# Side chains at an antibody interface with an L,D-transpeptidase

## The starting design

The starting design is an antibody Fv modelled against an L,D-transpeptidase from Cyanophyceae. Structures and binding effects here are all model predictions, so experiments might show something different.

Target: MNSHKKKLNELYIKLNEKIHLVIKLSDRRVYLYQDDQLKTSYPIAIGREGWETPTGTHKVIQKIPNPSWENPFTEEIIPPGPENPLGERWIGFWTDGKNYIGFHGTPNAETVGQAISHGCVIMFDQDLQALFEKVRIGTIVVVEP

Starting Fv: VH: EVQLVESGGGLVQPGGSLRLSCAASGFTSIMYGMHWVRQAPGKGLEWVASINTIMGGTSYADSVKGRFTISADTSKNTAYLQMNSLRAEDTAVYYCAREVAFALGYWGQGTLVTVSS VL: DIQMTQSPSSLSASVGDRVTITCRASQSILYALAWYQQKPGKAPKLLIYSASTLLSGVPSRFSGSRSGTDFTLTISSLQPEDFATYYCQQGYSLPFTFGQGTKVEIK

Backbone model:
């Protein structure tokens, strides 16, 4: 076994193991904690009335760079690109087995800060890219009112 | 191939009750909400109620709150509108509709409700 | 509640004319605006969603645009089958609200 590679892996795990996210719906922000200390936060859009983002404790279950999107009217698959409403990254943290809720970006920056989604958490693409680099499968995501 | 079919409309006296049904077929996803929209004779469109068929949340127009109840039976792919304490101003064609992308993408044919002495 | 002010209430036009219908929201609704066509005795039919996205199967003579809280439906060359009443609808928040409608009559 290469001892340099093992040491690099241990440093990587150490840097990432203590990250958790708190979404405060009333703040319309996501807070990133490392070692239980707040490190940064980002503005978000949330689910609107009747489509509230599910509260409780969840885990990151999906990380997808450059996601495709299925158009709900035409069922056409839209590839990654400027016409894709999901933006450049997807971080999923909730499912009922058929439907998924997660963080995604947006081509329409004015959406951020609004209660306008069907439950997903919408971020500026730049902020989401930064978040994507910091989380991993299993990262705790807490959703609070 | 996507169809919504309303039923249960009719003539009813003020203070009476009716239950409308909206049978859905041909949908591949039920993630989006179901809505009831009404149109009084010669008038425009008025949103009445919605249900999120995934999360179960409901919402009502102020004009019907407390009198109408929206529900769904996902095993039958059917939404319902229980209308109680009906008034003359509730007279309308009632449409069910399925929301997609902040719009009402699919509509039924409508069912007429007439509230009259 | 968000009010949608639609104008004109009616218009008459000839086949081939360019027709414009406007809708103004009482507050920001972002891009969450839809346009519907309704023919007598029929349910409304969605034409445009997200302010400017044409539903598949809708003729390309229909288009939608947005400037702030002002929204426009344009029919570039009116056809006889376009005789109908048109409604805008905001989908930004519940209750969903509709404009009062515009009746388009073909001369």
């Amino acid at each position: 076994m290469n001892s340099h590679k093992k040491k690099l892996n241990e440093l990587y795990i150490k840097l990432n193991e203590k990250i958790h996210l708190v979404i405060k719906l009333s703040d319309r922000r996501v807070y990133l904690y490392q070692d239980d200390q707040l490190k940064t936060s980002y503005p978000i859009a949330i689910g609107r009335e009747g489509w509230e983002t599910p509260t409780g404790t969840h885990k990151v279950i999906q990380k997808i760079p450059n996601p495709s999107w299925e158009n709900p009217f035409t069922e056409e698959i839209i590839p990654p690109g400027p016409e894709n409403p999901l933006g450049e990254r997807w971080i999923g943290f909730w499912t009922d087995g058929k439907n998924y809720i997660g963080f995604h970006g947006t081509p329409n920056a004015e959406t951020v800060g609004q209660a306008i989604s069907h439950g997903c958490v919408i971020m500026f693409d730049q902020d989401l890219q930064a978040l994507f680099e910091k989380v991993r499968i299993g990262t705790i995501v807490v959703v609070e009112p | 191939e996507v169809q919504l079919v309303e039923s249960g409309g009719g003539l009813v006296q003020p203070g009476g009750s009716l239950r409308l049904s909206c049978a859905a077929s041909g949908f591949t996803s039920i993630m989006y909400g179901m809505h009831w929209v009404r149109q009084a004779p010669g008038k425009g469109l008025e949103w009445v109620a919605s249900i999120n068929t995934i999360m179960g949340g409901t919402s009502y127009a102020d004009s019907v709150k407390g009198r109408f109840t929206i529900s769904a039976d996902t095993s039958k792919n059917t939404a319902y509108l229980q209308m109680n304490s009906l008034r003359a101003e509730d007279t309308a064609v009632y449409y069910c509709a399925r929301e997609v992308a902040f719009a009402l993408g699919y509509w039924g044919q409508g069912t007429l409700v007439t509230v009259s002495s | 509640d968000i009010q949608m002010t639609q104008s004109p209430s009616s218009l008459s036009a000839s086949v081939g004319d360019r027709v414009t219908i406007t809708c103004r929201a009482s507050q920001s609704i972002l891009y969450a605006l839809a346009w519907y066509q309704q023919k007598p005795g029929k349910a409304p039919k969605l034409l445009i969603y997200s302010a400017s996205t044409l539903l598949s199967g809708v003729p390309s003579r229909f288009s939608g645009s947005r400037s702030g809280t002002d929204f426009t439906l344009t029919i570039s060359s009116l056809q006889p089958e376009d005789f109908a009443t048109y409604y805008c609808q905001q989908g930004y928040s519940l209750p969903f609200t509709f404009g009062q409608g515009t009746k388009v009559e073909i001369k």

Numbering is sequential along each chain, and antibody residues are labelled VH or VL. CDR-H3 sits centrally, with VH Glu99 forming a salt bridge to target Arg48 and a hydrogen bond to His118. CDR-H2 lies against target Trp51, Pro54 and Trp94, while CDR-L1 and CDR-L3 cover Gln114 and Ile116. Residues from both chains surround target Phe73.

Each candidate is compared with the parent sequence, the best design up to that point.

## VH Tyr106 to Ser, VL Leu30 to Phe

In this model, Ser106 with Phe30 appears to leave the antibody much worse at binding. In the parent, VH Tyr106 only grazes target Pro72 and Phe73, while VL Leu30 rests against Glu110, Gln114 and Ile116. The candidate cannot be placed reliably, so its contacts are unknown. A rigid ring may fit poorly at position 30, or Tyr106 may support its own loop.

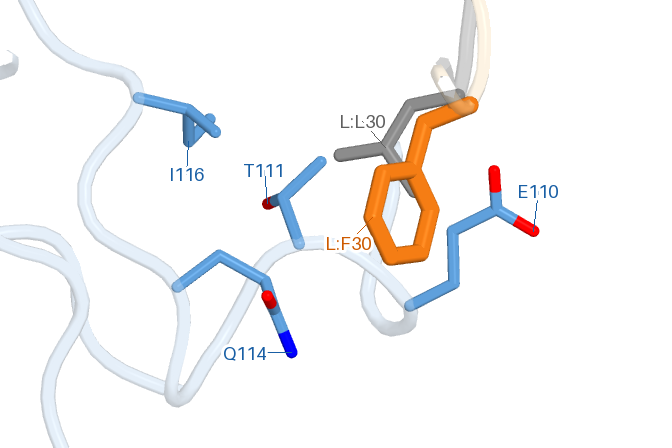
VL Leu30 to Phe beside target Glu110, Thr111, Gln114 and Ile116, with the old side chain gray, the new one orange and the target blue. These views use one predicted model apiece and draw its polar contacts as dashes; the text goes by what most predictions agree on, which may be fewer bonds.

## VH Val100 to Ile, VL Leu94 to Ile

The variant with both isoleucines is predicted to perform on par with the parent sequence, which is retained. VH Ile100 in CDR-H3 meets target Pro72 and Phe73 as valine does, and VL position 94 in CDR-L3 still just brushes Glu49. These conservative changes find no new partners.

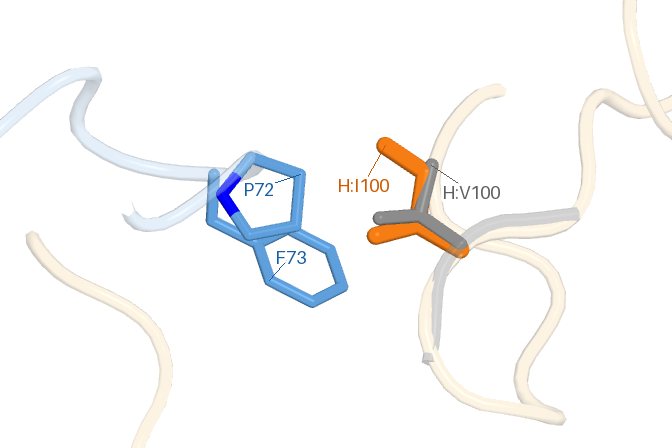
VH Val100 to Ile beside target Pro72 and Phe73.

## VL Tyr31 to Leu, VL Phe96 to Ser

Leu31 and Ser96 together produce looser predicted binding than the parent. VL Tyr31 originally lies against target Asn108, and VL Phe96 against Arg48. Flat rings suit amide and guanidinium groups, so losing either could matter, but the candidate's pose is too uncertain to tell.

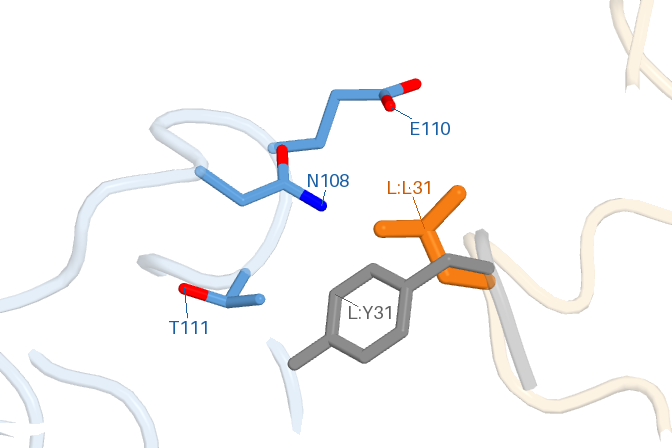
VL Tyr31 to Leu near target Asn108, Glu110 and Thr111.

## VH Met55 to Phe, VH Phe102 to Trp

In the model, Phe55 with Trp102 appears to make the antibody better at binding, and this candidate becomes the parent. VH Phe55 keeps methionine's contacts with target Pro54 and Trp94 and also reaches Trp51 and Ile101, plausibly filling this hydrophobic patch more fully.

VH Trp102 stays against target Ile116 and gives up packing with His118. It also hydrogen-bonds to the Ile116 backbone, which tryptophan's ring NH allows and phenylalanine's ring does not. Either substitution could explain the gain, which comes despite VL Leu30 losing target Ile116 and VL Gly91 losing its backbone hydrogen bond to Arg48.

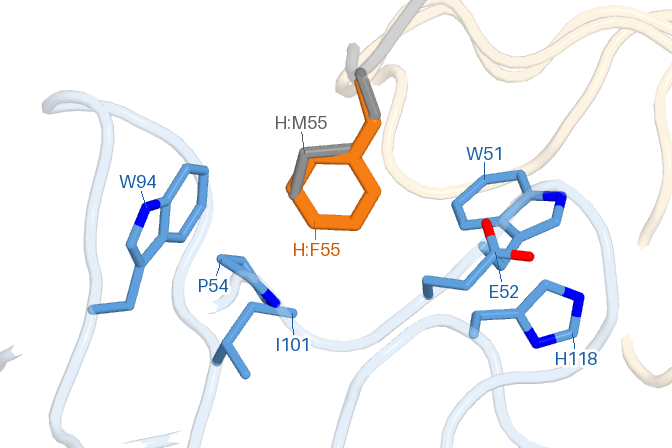
VH Met55 to Phe among target Trp51, Glu52, Pro54, Trp94, Ile101 and His118.

## VH Gly26 to Asn, VH Glu99 to Ser

The Asn26 and Ser99 variant is computed to perform far worse than the parent. VH Gly26 is marginal, near target Glu75, and asparagine finds no stable partner. Serine, short and neutral, keeps none of VH Glu99's interactions with target Arg48 and His118. That is the likelier cause, and new packing by VH Trp102 against target Arg48, Trp51 and Ser117 does not compensate.

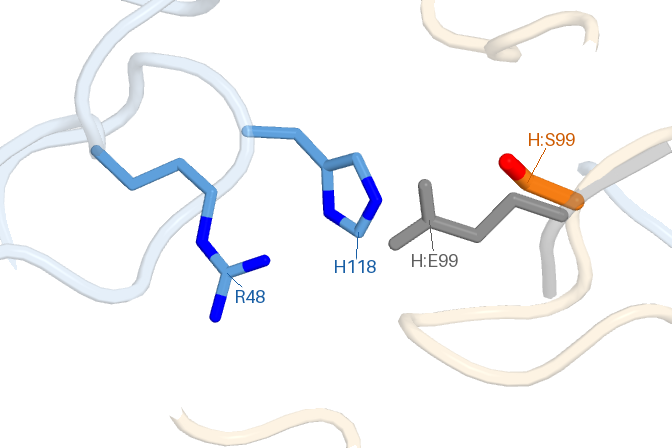
VH Glu99 to Ser beside target Arg48 and His118.

## VH Thr28 to Arg, VL Leu30 to Asn

Compared with the parent, Arg28 and Asn30 give looser modelled binding. VH Arg28 turns a glancing CDR-H1 contact into salt bridges with target Glu70 and Glu75. VL Asn30 hydrogen-bonds to target Asn108 and Gln114, retaining leucine's packing with Glu110 but not with Thr111 or Gln114. Nearby, VH Tyr32 gains target Trp51 and VH Met31 loses Asn99. Polar groups must shed water to pair up, so the new bonds may not repay the lost packing.

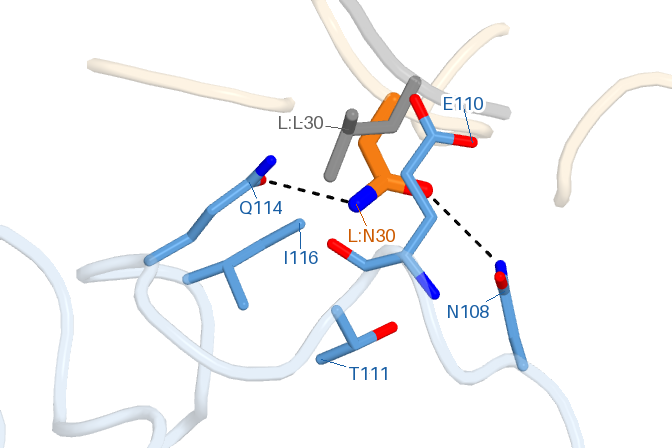
VL Leu30 to Asn near target Asn108, Glu110, Thr111, Gln114 and Ile116.

## VH Asn52 to Ile, VH Glu99 to Leu

Ile52 with Leu99 appears, in this model, to leave the antibody far poorer at binding. VH Asn52 in the parent lies against target Trp51 and hydrogen-bonds to the Gly50 backbone, while VH Glu99 engages Arg48 and His118. Hydrocarbon side chains cannot reproduce these polar bonds, which may be why no dependable pose emerges.

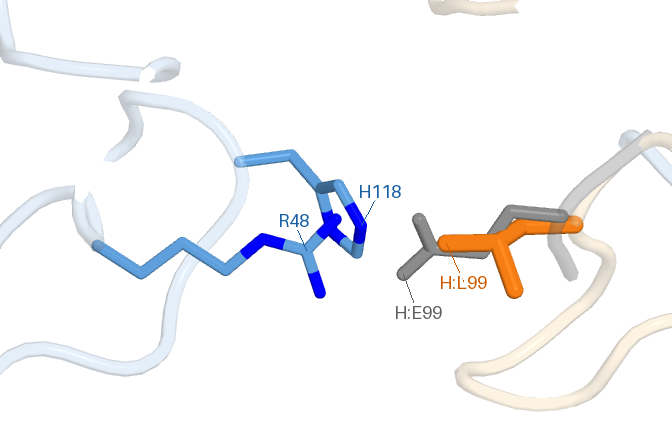
VH Glu99 to Leu, laid onto the earlier design's pose, beside target Arg48 and His118.

## VH Gly33 to Ala, VL Gly91 to Arg

The Ala33 and Arg91 variant is expected to perform much worse than the parent. VH Gly33 skims target Trp51, and VL Gly91 skims Arg48. The model cannot settle on a placement for this candidate. Either glycine may leave little room for a side chain, and arginine would also bring positive charge toward target Arg48.

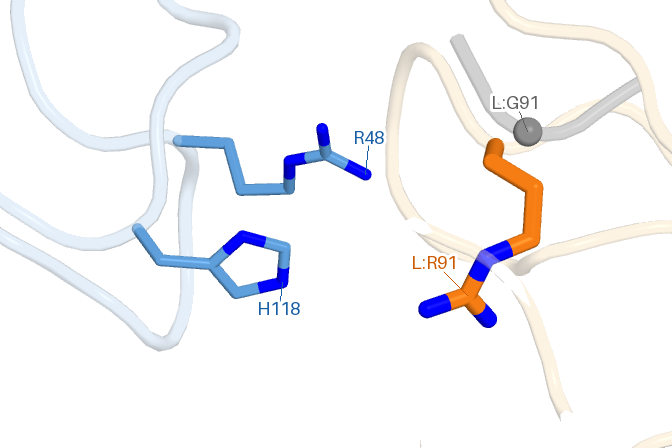
VL Gly91 to Arg near target Arg48 and His118.

## VH Met31 to Asn, VH Gly105 to Tyr

Asn31 and Tyr105 produce weaker predicted binding than the parent. VH Met31 packs against target Asn99, whereas the shorter asparagine makes only faint contact with it and Trp51. VH Tyr105 reaches target Phe73 more fully than glycine does. That added contact may be outweighed by the loss in CDR-H1 or by strain in CDR-H3.

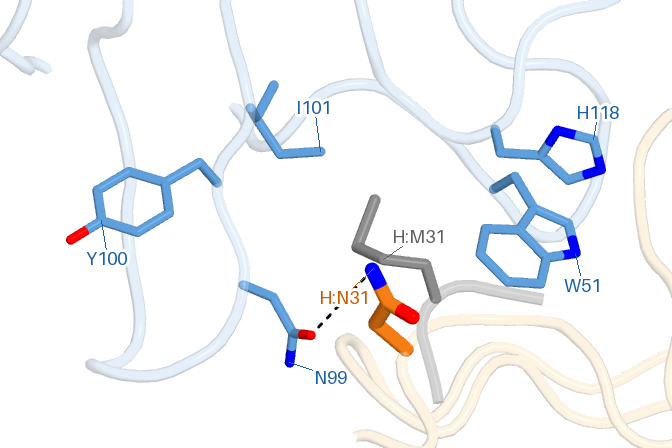
VH Met31 to Asn near target Trp51, Asn99, Tyr100, Ile101 and His118.

## VH Ile54 to Val, VH Gly57 to Lys

In this model, Val54 with Lys57 appears to improve binding, and both CDR-H2 substitutions are carried forward. VH Val54 keeps isoleucine's contacts with target Trp94 and Asn99 and adds Trp51. Where glycine scarcely meets target Gly50, VH Lys57 lies along it and forms a salt bridge with Glu52. Closer fit and complementary charge could both contribute.

Elsewhere, VL Leu30 regains target Ile116 and VL Gly91 its bond to Arg48. VH Trp102 replaces Glu99 in packing against target His118, and VH Met31 slips from Asn99.

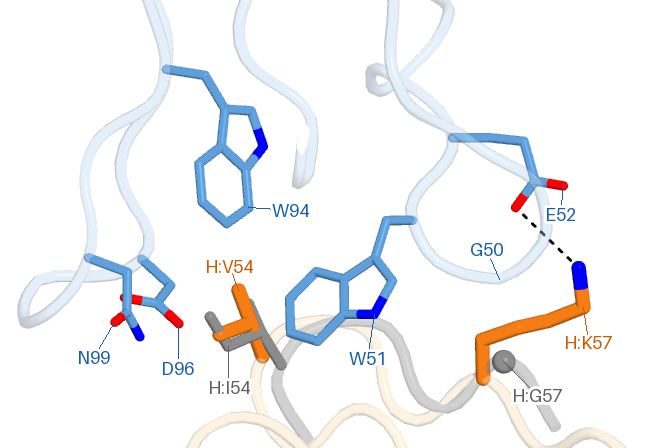
VH Ile54 to Val and Gly57 to Lys beside target Gly50, Trp51, Glu52, Trp94, Asp96 and Asn99.

## VL Gly91 to Asp, VL Tyr92 to Asp

The double aspartate variant is predicted to perform worse than the parent. Both CDR-L3 aspartates hydrogen-bond to target Arg48 through the backbone, as Gly91 already does, and neither forms a salt bridge. VL Tyr92's hydrogen bond to target Gln114 and its packing against Ile116 disappear. VH Glu99 also loses its salt bridge, suggesting that the extra acids disturb the existing arrangement around target Arg48.

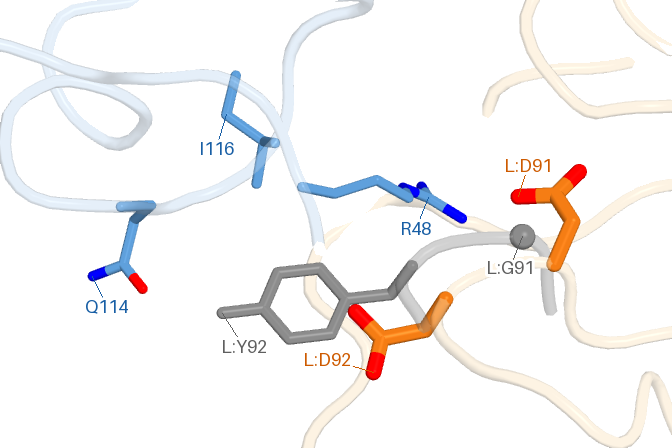
VL Gly91 to Asp and Tyr92 to Asp near target Arg48, Gln114 and Ile116.

## VH Lys57 to Arg, VL Leu30 to Trp

Relative to the parent, Arg57 and Trp30 give much looser computed binding, with no trustworthy pose. VH Arg57 preserves the charge that lysine offers target Glu52, though in a different shape. VL Trp30 is far bulkier than the leucine against target Glu110, Gln114 and Ile116. Crowding there is plausible, as with phenylalanine, but arginine could share the blame.

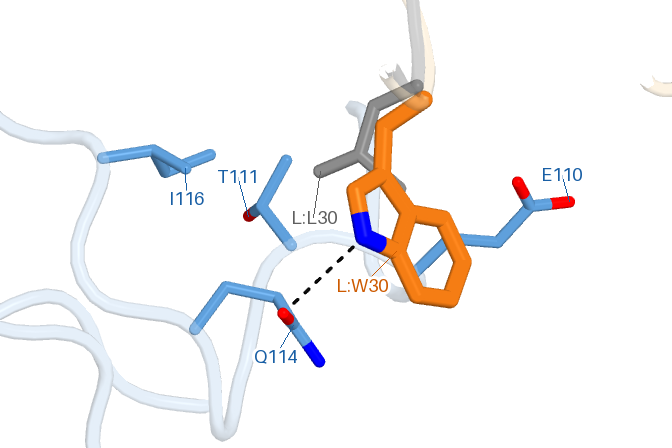
VL Leu30 to Trp beside target Glu110, Thr111, Gln114 and Ile116.

## VL Leu30 to Asn, VL Tyr92 to Trp

In the model, Asn30 with Trp92 appears to leave the antibody much worse at binding. VL Asn30 keeps only target Glu110, abandoning Gln114 and Ile116. VL Trp92 covers both of those residues but loses tyrosine's hydrogen bond to Gln114. Both changes affect the same patch, so their costs cannot be separated.

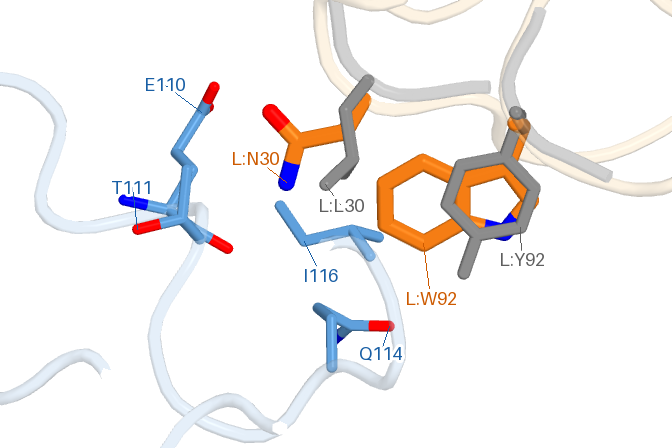
VL Leu30 to Asn and Tyr92 to Trp beside target Glu110, Thr111, Gln114 and Ile116.

## VH Ala101 to Leu, VL Ala32 to Leu

The double leucine variant is predicted to perform better than the parent and replaces it. VH Ala101 hardly reaches target Phe73, whereas leucine packs against Trp69, Pro72 and Phe73. VL Leu32 meets target Ile116, where alanine has no lasting contact. The longer side chains probably fill nonpolar gaps, outweighing the packing lost by VH Val54 and Trp102 and a backbone hydrogen bond lost by VH Thr28.

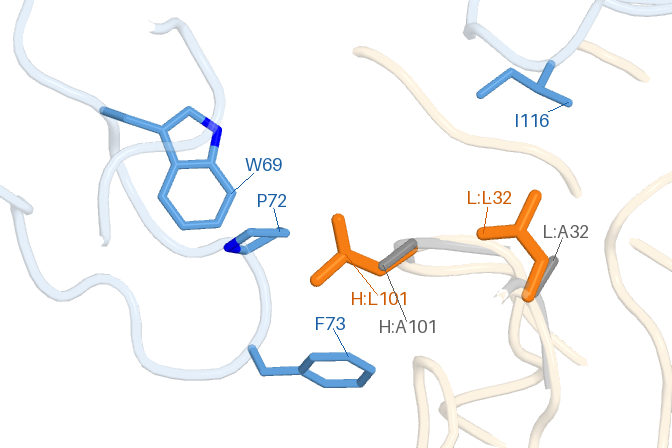
VH Ala101 to Leu and VL Ala32 to Leu beside target Trp69, Pro72, Phe73 and Ile116.

## The resulting design

The best design carries VH Val54, Phe55, Lys57, Leu101 and Trp102, together with VL Leu32. Its interface is modelled with confidence, and it is predicted to bind far better than the starting Fv.

Final Fv: VH: EVQLVESGGGLVQPGGSLRLSCAASGFTSIMYGMHWVRQAPGKGLEWVASINTVFGKTSYADSVKGRFTISADTSKNTAYLQMNSLRAEDTAVYYCAREVLWALGYWGQGTLVTVSS VL: DIQMTQSPSSLSASVGDRVTITCRASQSILYLLAWYQQKPGKAPKLLIYSASTLLSGVPSRFSGSRSGTDFTLTISSLQPEDFATYYCQQGYSLPFTFGQGTKVEIK

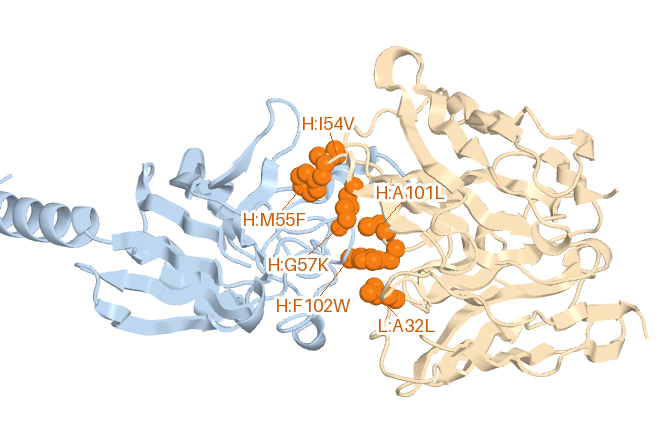
The whole final complex, with the target pale blue, the antibody pale orange and side chains that differ from the start as orange spheres.

## What this target wants from a binder

Because substitutions come in pairs, individual preferences are inferences. The predictions favor fuller hydrophobic coverage in three places: Phe at VH 55, beside Val54, for target Trp51, Pro54, Trp94 and Ile101; Leu at VH 101, beside Val or Ile at 100, for target Trp69, Pro72 and Phe73; and Leu at VL 30 and 32 for the surface around target Ile116.

They also favor well-placed polar partners: VH Glu99 for target Arg48 and His118, VH Lys57 for Glu52, VL Tyr92 for Gln114, and VH Asn52 and Trp102 for the target backbone. VL Tyr31 and Phe96 appear worth keeping.

The predictions disfavor neutralizing VH Glu99, putting an aromatic residue or asparagine at VL 30, placing either charge at VL 91, and trading established packing for extra polar bonds.